# How a minibinder sits on TraO, and what each replacement does

The starting design is a helical, 75-residue minibinder against the conjugal transfer protein TraO from Pseudoduganella aquatica. The target sequence may cover just one domain.

Target: MKQRILVMNGQRLVQSEYDNEWVTTKVGKAGQIPPGIYNISGAVAASKDKTYDGVVLHTDHEHVYQQVGQTCVRHSSHDFPKSPSVGANIAVRYDADRAFASEAAIKQSKGVKR

Starting binder: SIIKEILSKMDDPEAVITILEENFDEVVKAMPPELLSKILDLSEKHPNDKEIKERLEKFLNRFGKRTGVNIFFNQ

Here is the predicted structure of the unmutated complex.
């Protein structure tokens, strides 16, 4: 079963492929996720000795999916003491196999003009 | 509406891509996420029809450039 996240017009569509047809299974707010189409089926498992910065695309019982540059990174939901918010820009780091998410302060809407 | 017309013709990829190409500005202005999803599905379902696939990908690329919607797939 393949999954993707479609973000457009402030909406976030969670989509799964059933019988060769893409079906929207959830609709939510985009949050800070840039407009686009994000394939999450090929997400790369997080390495616990790295820090990952990016927006949370989707969460479920097993995984937190984060967009890090051009790569979707998959974290275990069970490693987080508190689930990260979907649509938030976060930095994820690990300490003793526990995942810690902190909000990134980067906001494009604030664009620094002097 | 042009969106309803496209949705009604999704079983005919040639008709769909022709309407998209001929009405680009109107389609872009009105594009709902659900239609964009279905257009992506068409491009995936017809891998052996090179012309249709190329035209759909060209449309998607043009749409992405006009709107800022990133159409690339995480690979």
């Amino acid at each position: 079963m393949k999954q993707r996240i479609l973000v457009m017009n402030g909406q976030r569509l969670v989509q799964s492929e059933y019988d060769n047809e893409w079906v929207t299974t959830k609709v939510g707010k985009a949050g800070q996720i840039p407009p686009g189409i994000y394939n999450i089926s090929g997400a790369v498992a997080a390495s616990k000795d790295k820090t990952y910065d990016g927006v949370v695309l989707h969460t479920d019982h097993e995984h937190v999916y984060q967009q890090v540059g051009q790569t979707c990174v998959r974290h275990s939901s069970h490693d987080f003491p508190k689930s990260p918010s979907v649509g938030a820009n976060i930095a994820v780091r690990y300490d003793a196999d526990r995942a810690f998410a902190s909000e990134a302060a980067i906001k494009q809407s604030k664009g620094v003009k002097r | 509406s042009i969106i309803k017309e496209i949705l009604s013709k999704m079983d005919d990829p040639e008709a769909v891509i022709t309407i998209l190409e001929e009405n680009f500005d109107e389609v872009v202005k009105a594009m709902p996420p659900e239609l964009l999803s279905k257009i992506l599905d068409l491009s995936e379902k017809h891998p052996n029809d090179k012309e249709i696939k190329e035209r759909l990908e060209k449309f998607l690329n043009r749409f992405g450039k006009r709107t800022g919607v990133n159409i690339f797939f995480n690979q």

Every complex here is a computed model, so the binding outcomes are predictions too, with nothing measured.

The binder's third helix lies across the target's strands. Binder M31, P33 and F63 gather around target M8, while binder L36, L40 and I71 rest against target I37. Binder S37 hydrogen-bonds to target R4 and Q15, and binder D41 and E44 meet target W22. In the binder's tail, N70 pairs its backbone with target P35 and I37, and N74 hydrogen-bonds to target N39 and Q67.

Each mutant is built on and compared with the template, meaning the best design so far.

## 1. N74→T

The predicted consequence of N74→T is weaker binding. The binder's asparagine rests on target N39 and hydrogen-bonds to its backbone and to target Q67. Threonine keeps no stable contact, probably because its short, branched side chain cannot stand in for an amide that both donates and accepts hydrogen bonds. The starting design remains the template.

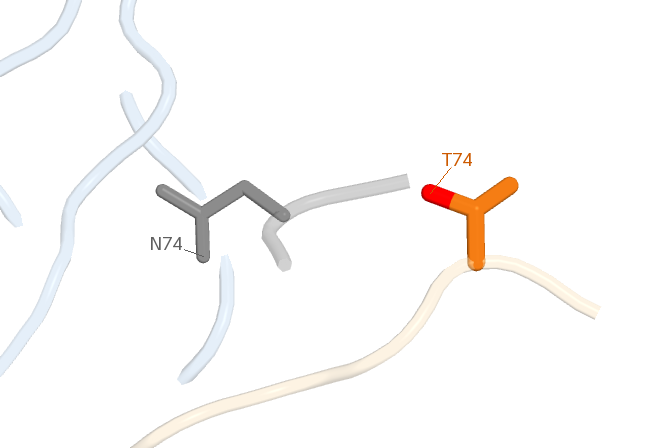
N74→T with the old binder overlaid on the new pose, the old side chain gray and the new one orange; target residues, blue in these close-ups, are too distant to appear. In every panel, a dashed line is a polar contact in that particular model; the text goes by what most predictions agree on, which may be fewer bonds.

## 2. I71→L + F72→Y

Modelling I71→L + F72→Y indicates that the pair helps binding. Both tail replacements are conservative: leucine still lies against target I37, and tyrosine, like phenylalanine, only grazes target Q70. Binder N74 adds packing and a backbone hydrogen bond at target C72, while binder L36 shifts from target I37 to M8. The tail may be better seated, though neither replacement can take the credit alone. Both enter the template.

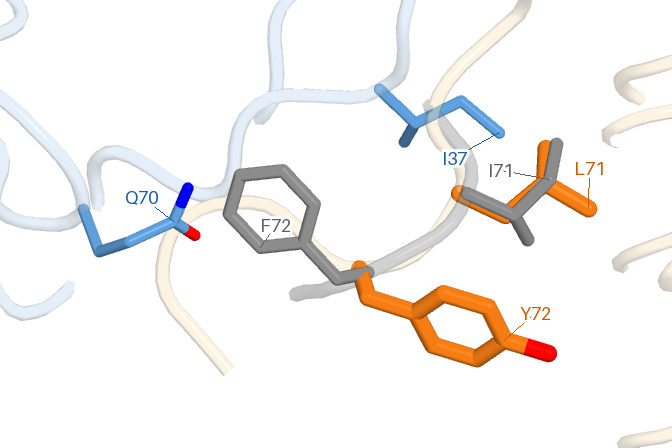
I71→L + F72→Y with target I37 and Q70.

## 3. S37→K + F73→H

Applied to the template, S37→K + F73→H is predicted to be highly detrimental. In helix 3, lysine trades serine's hydrogen bonds to target R4 and Q15 for packing on target Q15 and W22 and a bond to the W22 backbone. Binder D41 loses its salt bridge to target R4, perhaps disturbed by the added positive charge. In the tail, histidine keeps phenylalanine's contacts with target I37 and Y38 and pairs backbones with target I37 and N39, but leaves target G36 and Q70. Either replacement could be responsible.

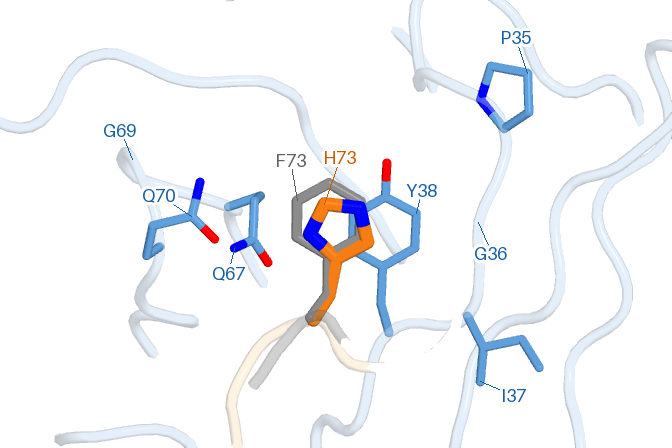
F73→H with target G36, I37, Y38 and Q70 among its neighbours.

## 4. S37→D

Once S37→D is introduced, the predicted interaction weakens sharply. Serine's bonds to target R4 and Q15 give way to a complex that cannot be placed reliably. An acid near an arginine looks attractive on paper, and there are no dependable new contacts to explain the result. My inference is that this spot suits a small, neutral hydroxyl better than a charge.

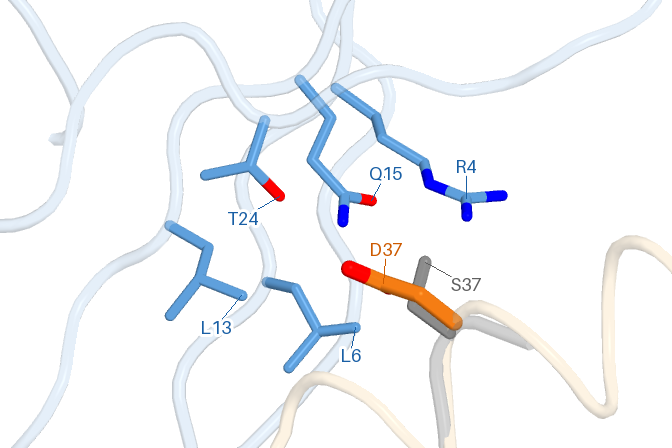
S37→D overlaid on the earlier design's pose, with target R4, L6, L13, Q15 and T24.

## 5. N70→L + F73→Y

With N70→L + F73→Y in place, the binder is expected to bind worse. Leucine loses the backbone pairing with target P35 and I37 and merely brushes that stretch. Tyrosine pairs its backbone with target I37 and N39 but gives up phenylalanine's packing on target G36, I37, Y38 and Q70. Binder N74 gains contact with target T71, which apparently does not make up for the rearranged tail.

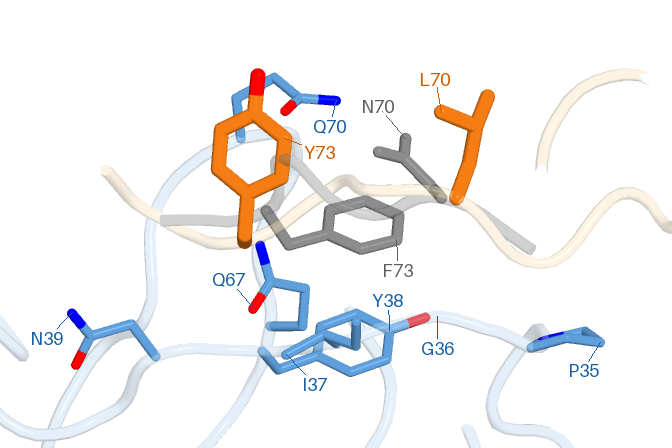
N70→L + F73→Y along target P35 to N39, with Q67 and Q70.

## 6. P33→S + V69→E

For mutant P33→S + V69→E, computed binding is greatly diminished. In the template, the proline near the start of helix 3 covers target M8 and L13, and the valine sits on target P35 and G36. The mutant has no trustworthy pose. Putting polar groups at both nonpolar contacts is a plausible cause, though their shares cannot be separated.

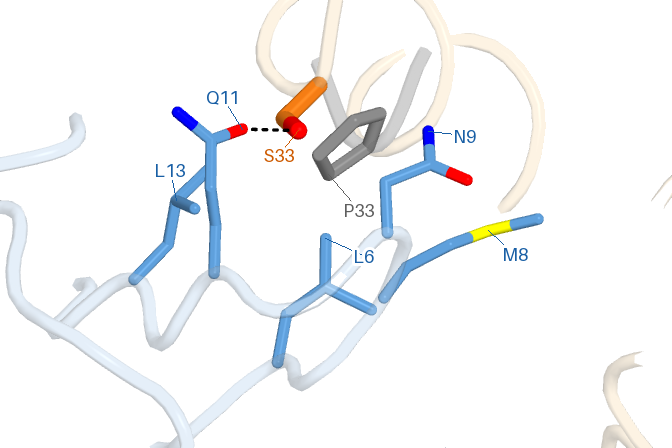
P33→S with target L6, M8, N9, Q11 and L13.

## 7. M31→I + F73→M

The predicted consequence of M31→I + F73→M is roughly preserved binding. Isoleucine only skims target M8 and N9, where methionine provides packing and a backbone hydrogen bond, but binder V69 picks up contact with M8. The new methionine at 73 retains packing on target I37 and Y38 and pairs its backbone with target I37 and N39. Binder N74 loses its bond to target C72. Gains and losses seem to cancel, and the template stays.

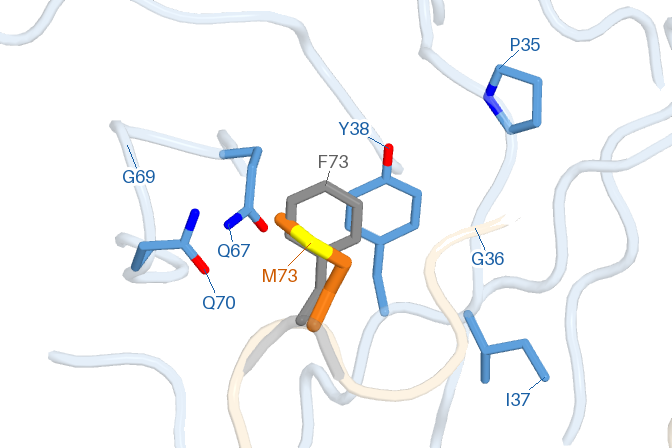
F73→M with target G36, I37, Y38 and Q70 among its neighbours.

## 8. P32→Y

In the model, P32→Y neither helps nor hurts binding appreciably. The loop proline hardly reaches target N9, and tyrosine only grazes target M8 and N9, so the ring seems to find little to cover. Binder E44 gains packing on target W22 while binder L36 loses target M8. The template keeps proline.

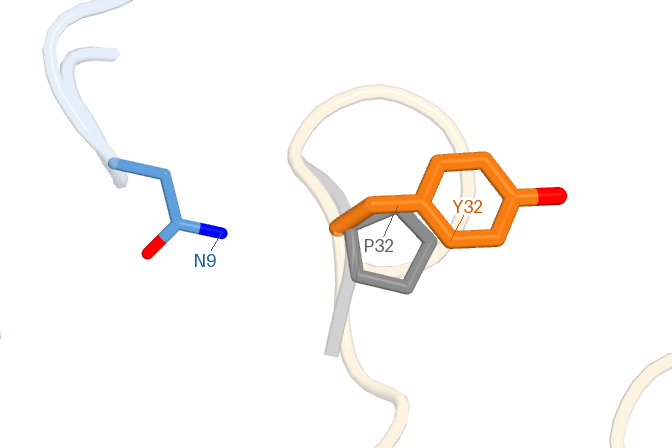
P32→Y beside target N9.

## 9. L40→D + N74→W

Applied to this binder, L40→D + N74→W is predicted to be very damaging. Aspartate swaps leucine's hydrophobic contact with target I37 for a salt bridge to target R4, but binder D41 loses its own bridge to that arginine, and binder E44 loses its bond to target W22. Tryptophan keeps none of asparagine's links to target N39, Q67 and C72. One new ion pair is probably poor compensation for all that.

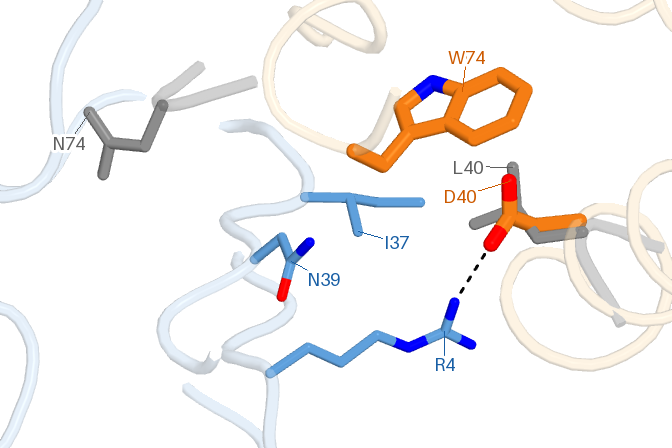
L40→D + N74→W with target R4, I37 and N39, the old binder overlaid on the new pose.

## 10. N70→T

Once N70→T is introduced, the modelled interaction weakens. Threonine preserves the backbone bonds to target P35 and I37, but the tail changes further along. Binder Y72 engages target I37 and Y38, while binder F73 loses its packing on target G36, Y38 and Q70. Asparagine may favor a local backbone shape that seats the rest of the tail.

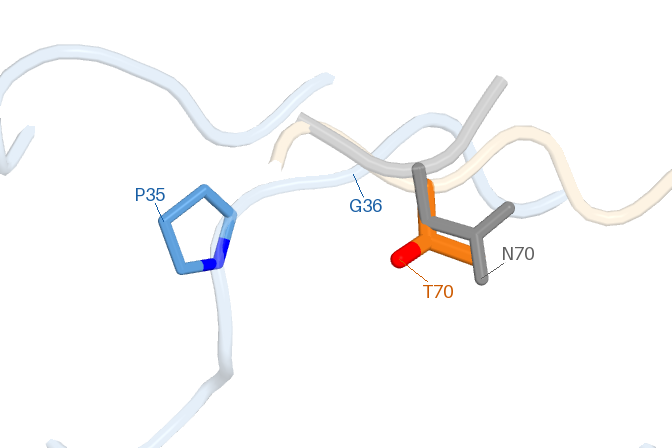
N70→T with target P35 and G36.

## 11. E44→D + F63→Q

With E44→D + F63→Q in place, the binder is expected to bind far worse. The shorter acid in helix 3 moves out of range of the like-charged target E17 but loses the hydrogen bond to target W22. Glutamine in helix 4 abandons phenylalanine's contact with target M8, plausibly because an amide is a poor partner for methionine. The tail loosens too, with binder N70 losing its bond to target P35 and binder F73 its packing on target I37.

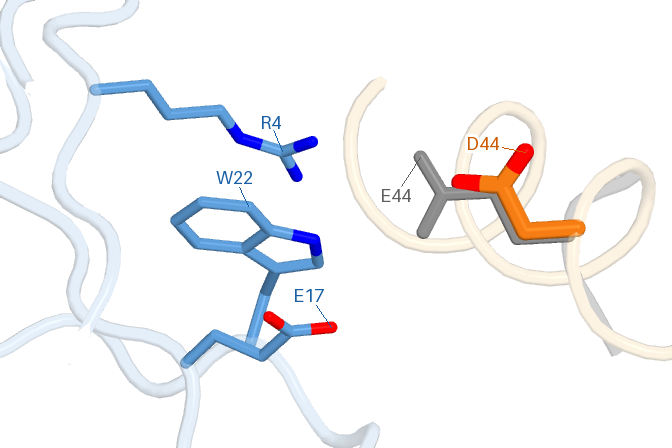
E44→D with target R4, E17 and W22.

## 12. E44→R + F63→Y

For mutant E44→R + F63→Y, predicted binding is diminished. Arginine turns the likely repulsion from target E17 into a salt bridge and hydrogen-bonds to target N20, while binder D41 takes over bonding to target W22. Tyrosine, however, makes only glancing contact with target M8. Lost packing there may outweigh the polar gains, but neither replacement is tested alone.

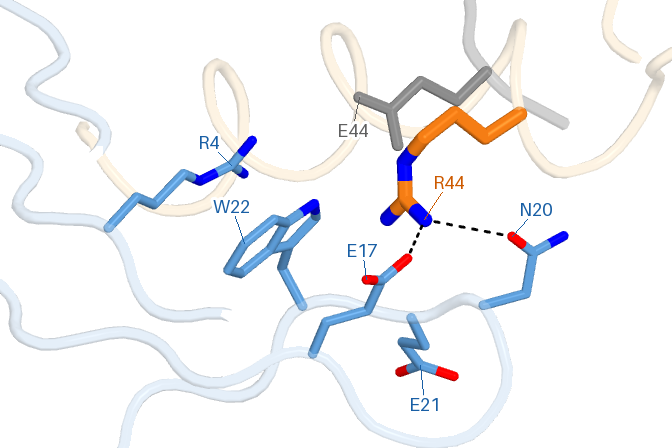
E44→R with target R4, E17, N20, E21 and W22.

## 13. P47→K

The predicted consequence of P47→K is stronger binding. Neither residue makes lasting target contact from this loop after helix 3. Binder D41 exchanges its salt bridge to target R4 and its packing on target W22 for a bond to the W22 backbone, and binder E44 is no longer close to target E17. A freer loop might let the helix settle differently, but the contacts give no clear explanation. K47 joins the template.

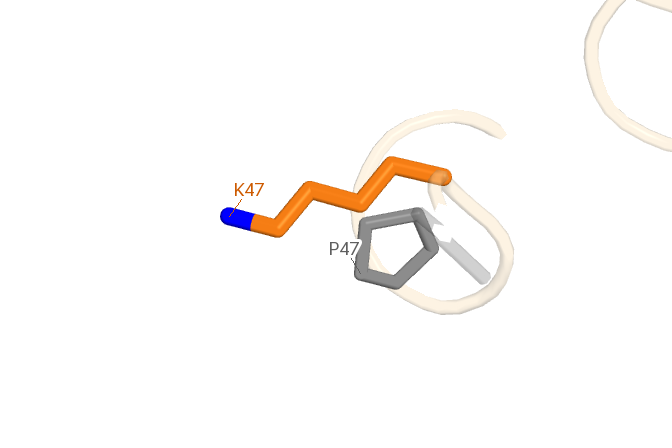
P47→K, with no target residue near enough to draw.

## 14. V28→T + F63→L

Modelling V28→T + F63→L indicates that the pair hurts binding badly. Position 28 in helix 2 has no stable target contact before or after, and leucine still meets target M8. Binder L36 and V69 gain contacts with target I37 and M8 respectively, while binder D41 loses its bond to target W22. These shifts hardly explain so large a drop. Threonine's hydroxyl may disturb the binder's own packing, but that is a guess.

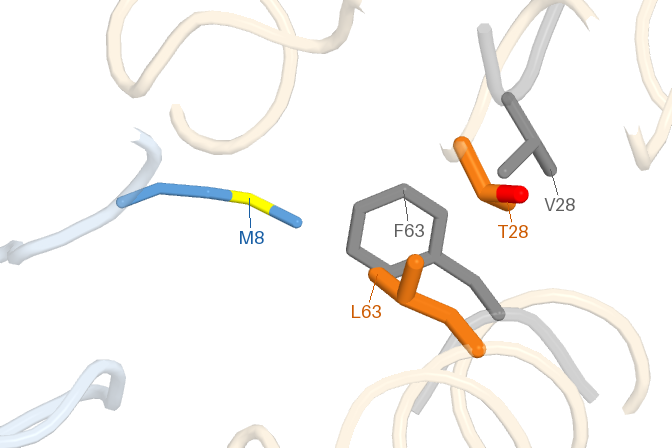
V28→T + F63→L with target M8.

## 15. D41→M + R66→I

Applied to the template, D41→M + R66→I is predicted to be detrimental. Methionine lies against target E21 and W22 but gives up aspartate's hydrogen bond to the W22 backbone. Position 66 in helix 4 has no consistent target contact either way. The lost bond could matter, as could placing a branched hydrophobe where the helix had arginine.

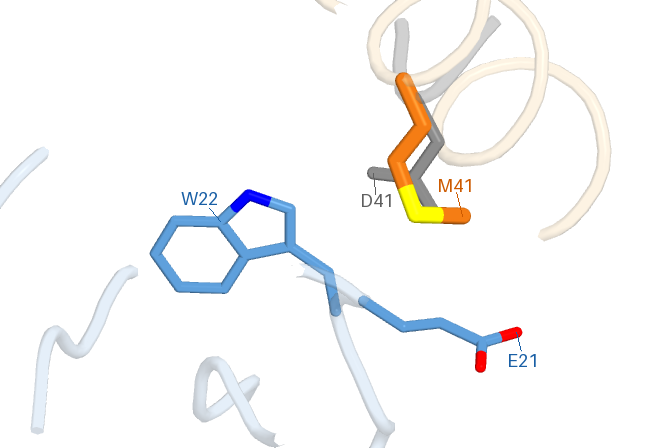
D41→M with target E21 and W22.

## 16. N70→R + F73→M

Once N70→R + F73→M is introduced, the computed interaction weakens. Arginine keeps the backbone pairing with target P35 and I37. Methionine contacts target I37 and N39 but lacks phenylalanine's packing on target G36 and Y38 and its backbone bond to I37. Binder D41 returns to target R4, while binder E34 and L36 lose target L13 and M8. Since F73→M is tolerated in mutant 7, suspicion falls on N70→R, although the backgrounds differ.

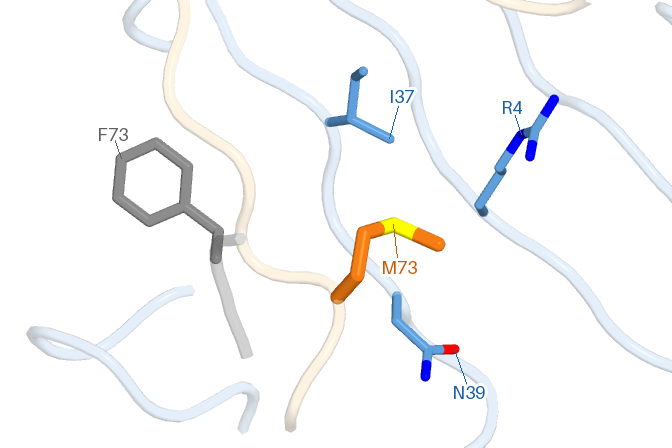
F73→M with target R4, I37 and N39, the old binder overlaid on the new pose.

## 17. S43→V + F63→L

With S43→V + F63→L in place, the binder is expected to bind better. Position 43 in helix 3 stays off the target, and leucine keeps the contact with target M8. Binder V28 gains a backbone bond to target N9, binder P33 reaches target L6, and binder L36 moves from target M8 to I37. Binder S37 and D41 lose their bonds to target R4 and W22 respectively.

Valine may alter packing within the binder and so reseat the helix. Mutant 14 has the same F63→L with the opposite outcome, so the accompanying replacement evidently matters. Both V43 and L63 enter the template.

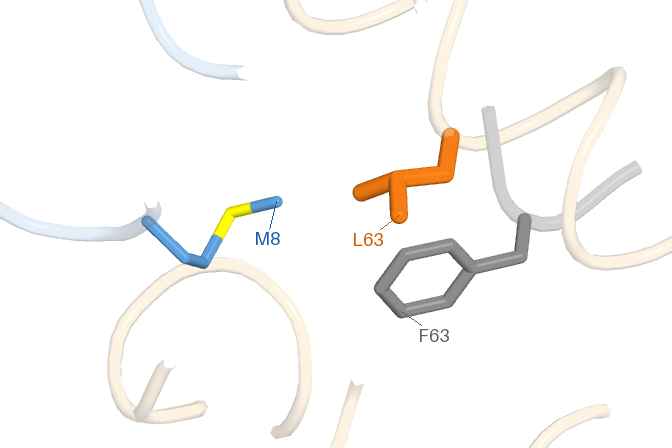
F63→L beside target M8.

## 18. E34→I + S37→E

For mutant E34→I + S37→E, predicted binding is greatly diminished. In the template, binder E34 leans on target L13 and binder S37 hydrogen-bonds to target Q15. The mutant yields no reliable arrangement to inspect. The result fits the other charged replacements at 37, though isoleucine may contribute.

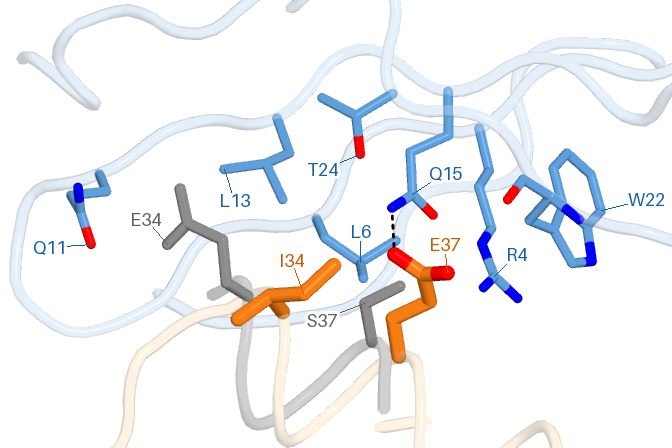
E34→I + S37→E with target R4, L13, Q15 and W22 among their neighbours.

## 19. A30→T + P33→G

The predicted consequence of A30→T + P33→G is much weaker binding. Position 30 just brushes target N9 either way. Glycine exchanges proline's packing on target L6, M8, Q11 and L13 for a backbone bond to Q11. Binder L36 moves onto target L6 and M8 and binder E34 bonds to target T24, but binder L71 loses its backbone pairing with target I37 and binder N74 leaves target T71. Losing proline's nonpolar surface and rigidity is the likelier cause.

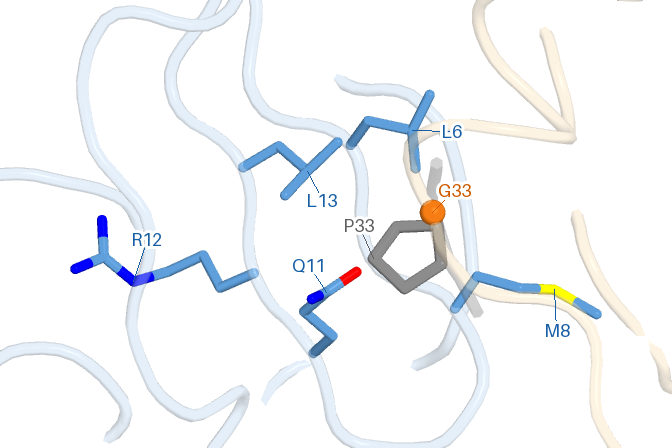
P33→G with target L6, M8, Q11, R12 and L13.

## The resulting design

The best design is mutant 17, carrying S43→V + P47→K + F63→L + I71→L + F72→Y. Its modelled interface is confident, and it is predicted to bind far better than the start.

Final binder: SIIKEILSKMDDPEAVITILEENFDEVVKAMPPELLSKILDLVEKHKNDKEIKERLEKFLNRLGKRTGVNLYFNQ

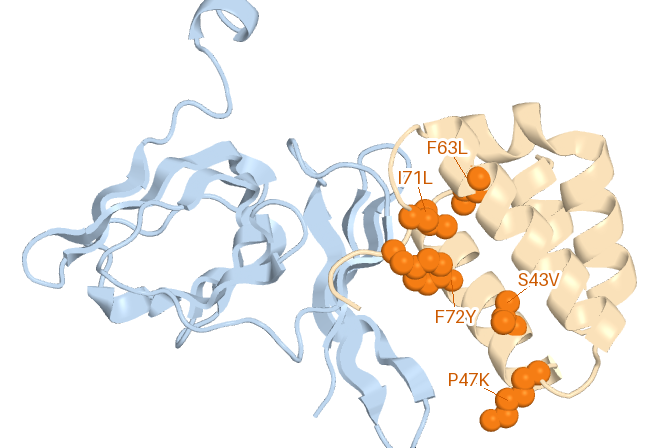
The final complex, with the target pale blue, the binder pale orange and side chains that differ from the start as orange spheres.

## What this target wants from a binder

The predictions favor nonpolar cover on two target patches. Around target L6, M8 and L13, the binder supplies P33, M31 and leucine or phenylalanine at 63. At target I37, it supplies L36, L40 and L71. Every mutant putting a polar residue or glycine at binder 33, 40 or 63 fares worse, although each carries a second replacement.

They also favor a tail that pairs its backbone with target I37 and N39 through binder L71 and F73, with F73 covering target G36 and Y38. Methionine at 73 is tolerated in one setting. Asparagine is preferred at binder 70, perhaps for tail shape, and at 74, where it bonds to target N39, Q67 and C72. Threonine alone at either position lowers predicted binding.

At binder 37, facing target Q15, the models prefer small, neutral serine and disfavor every charged replacement tried. New salt bridges from binder 40 or 44 do not rescue mutants that lose packing. Finally, binder K47, and V43 together with L63, are favored even though neither 43 nor 47 holds a target contact, so positions just off the interface deserve attention too.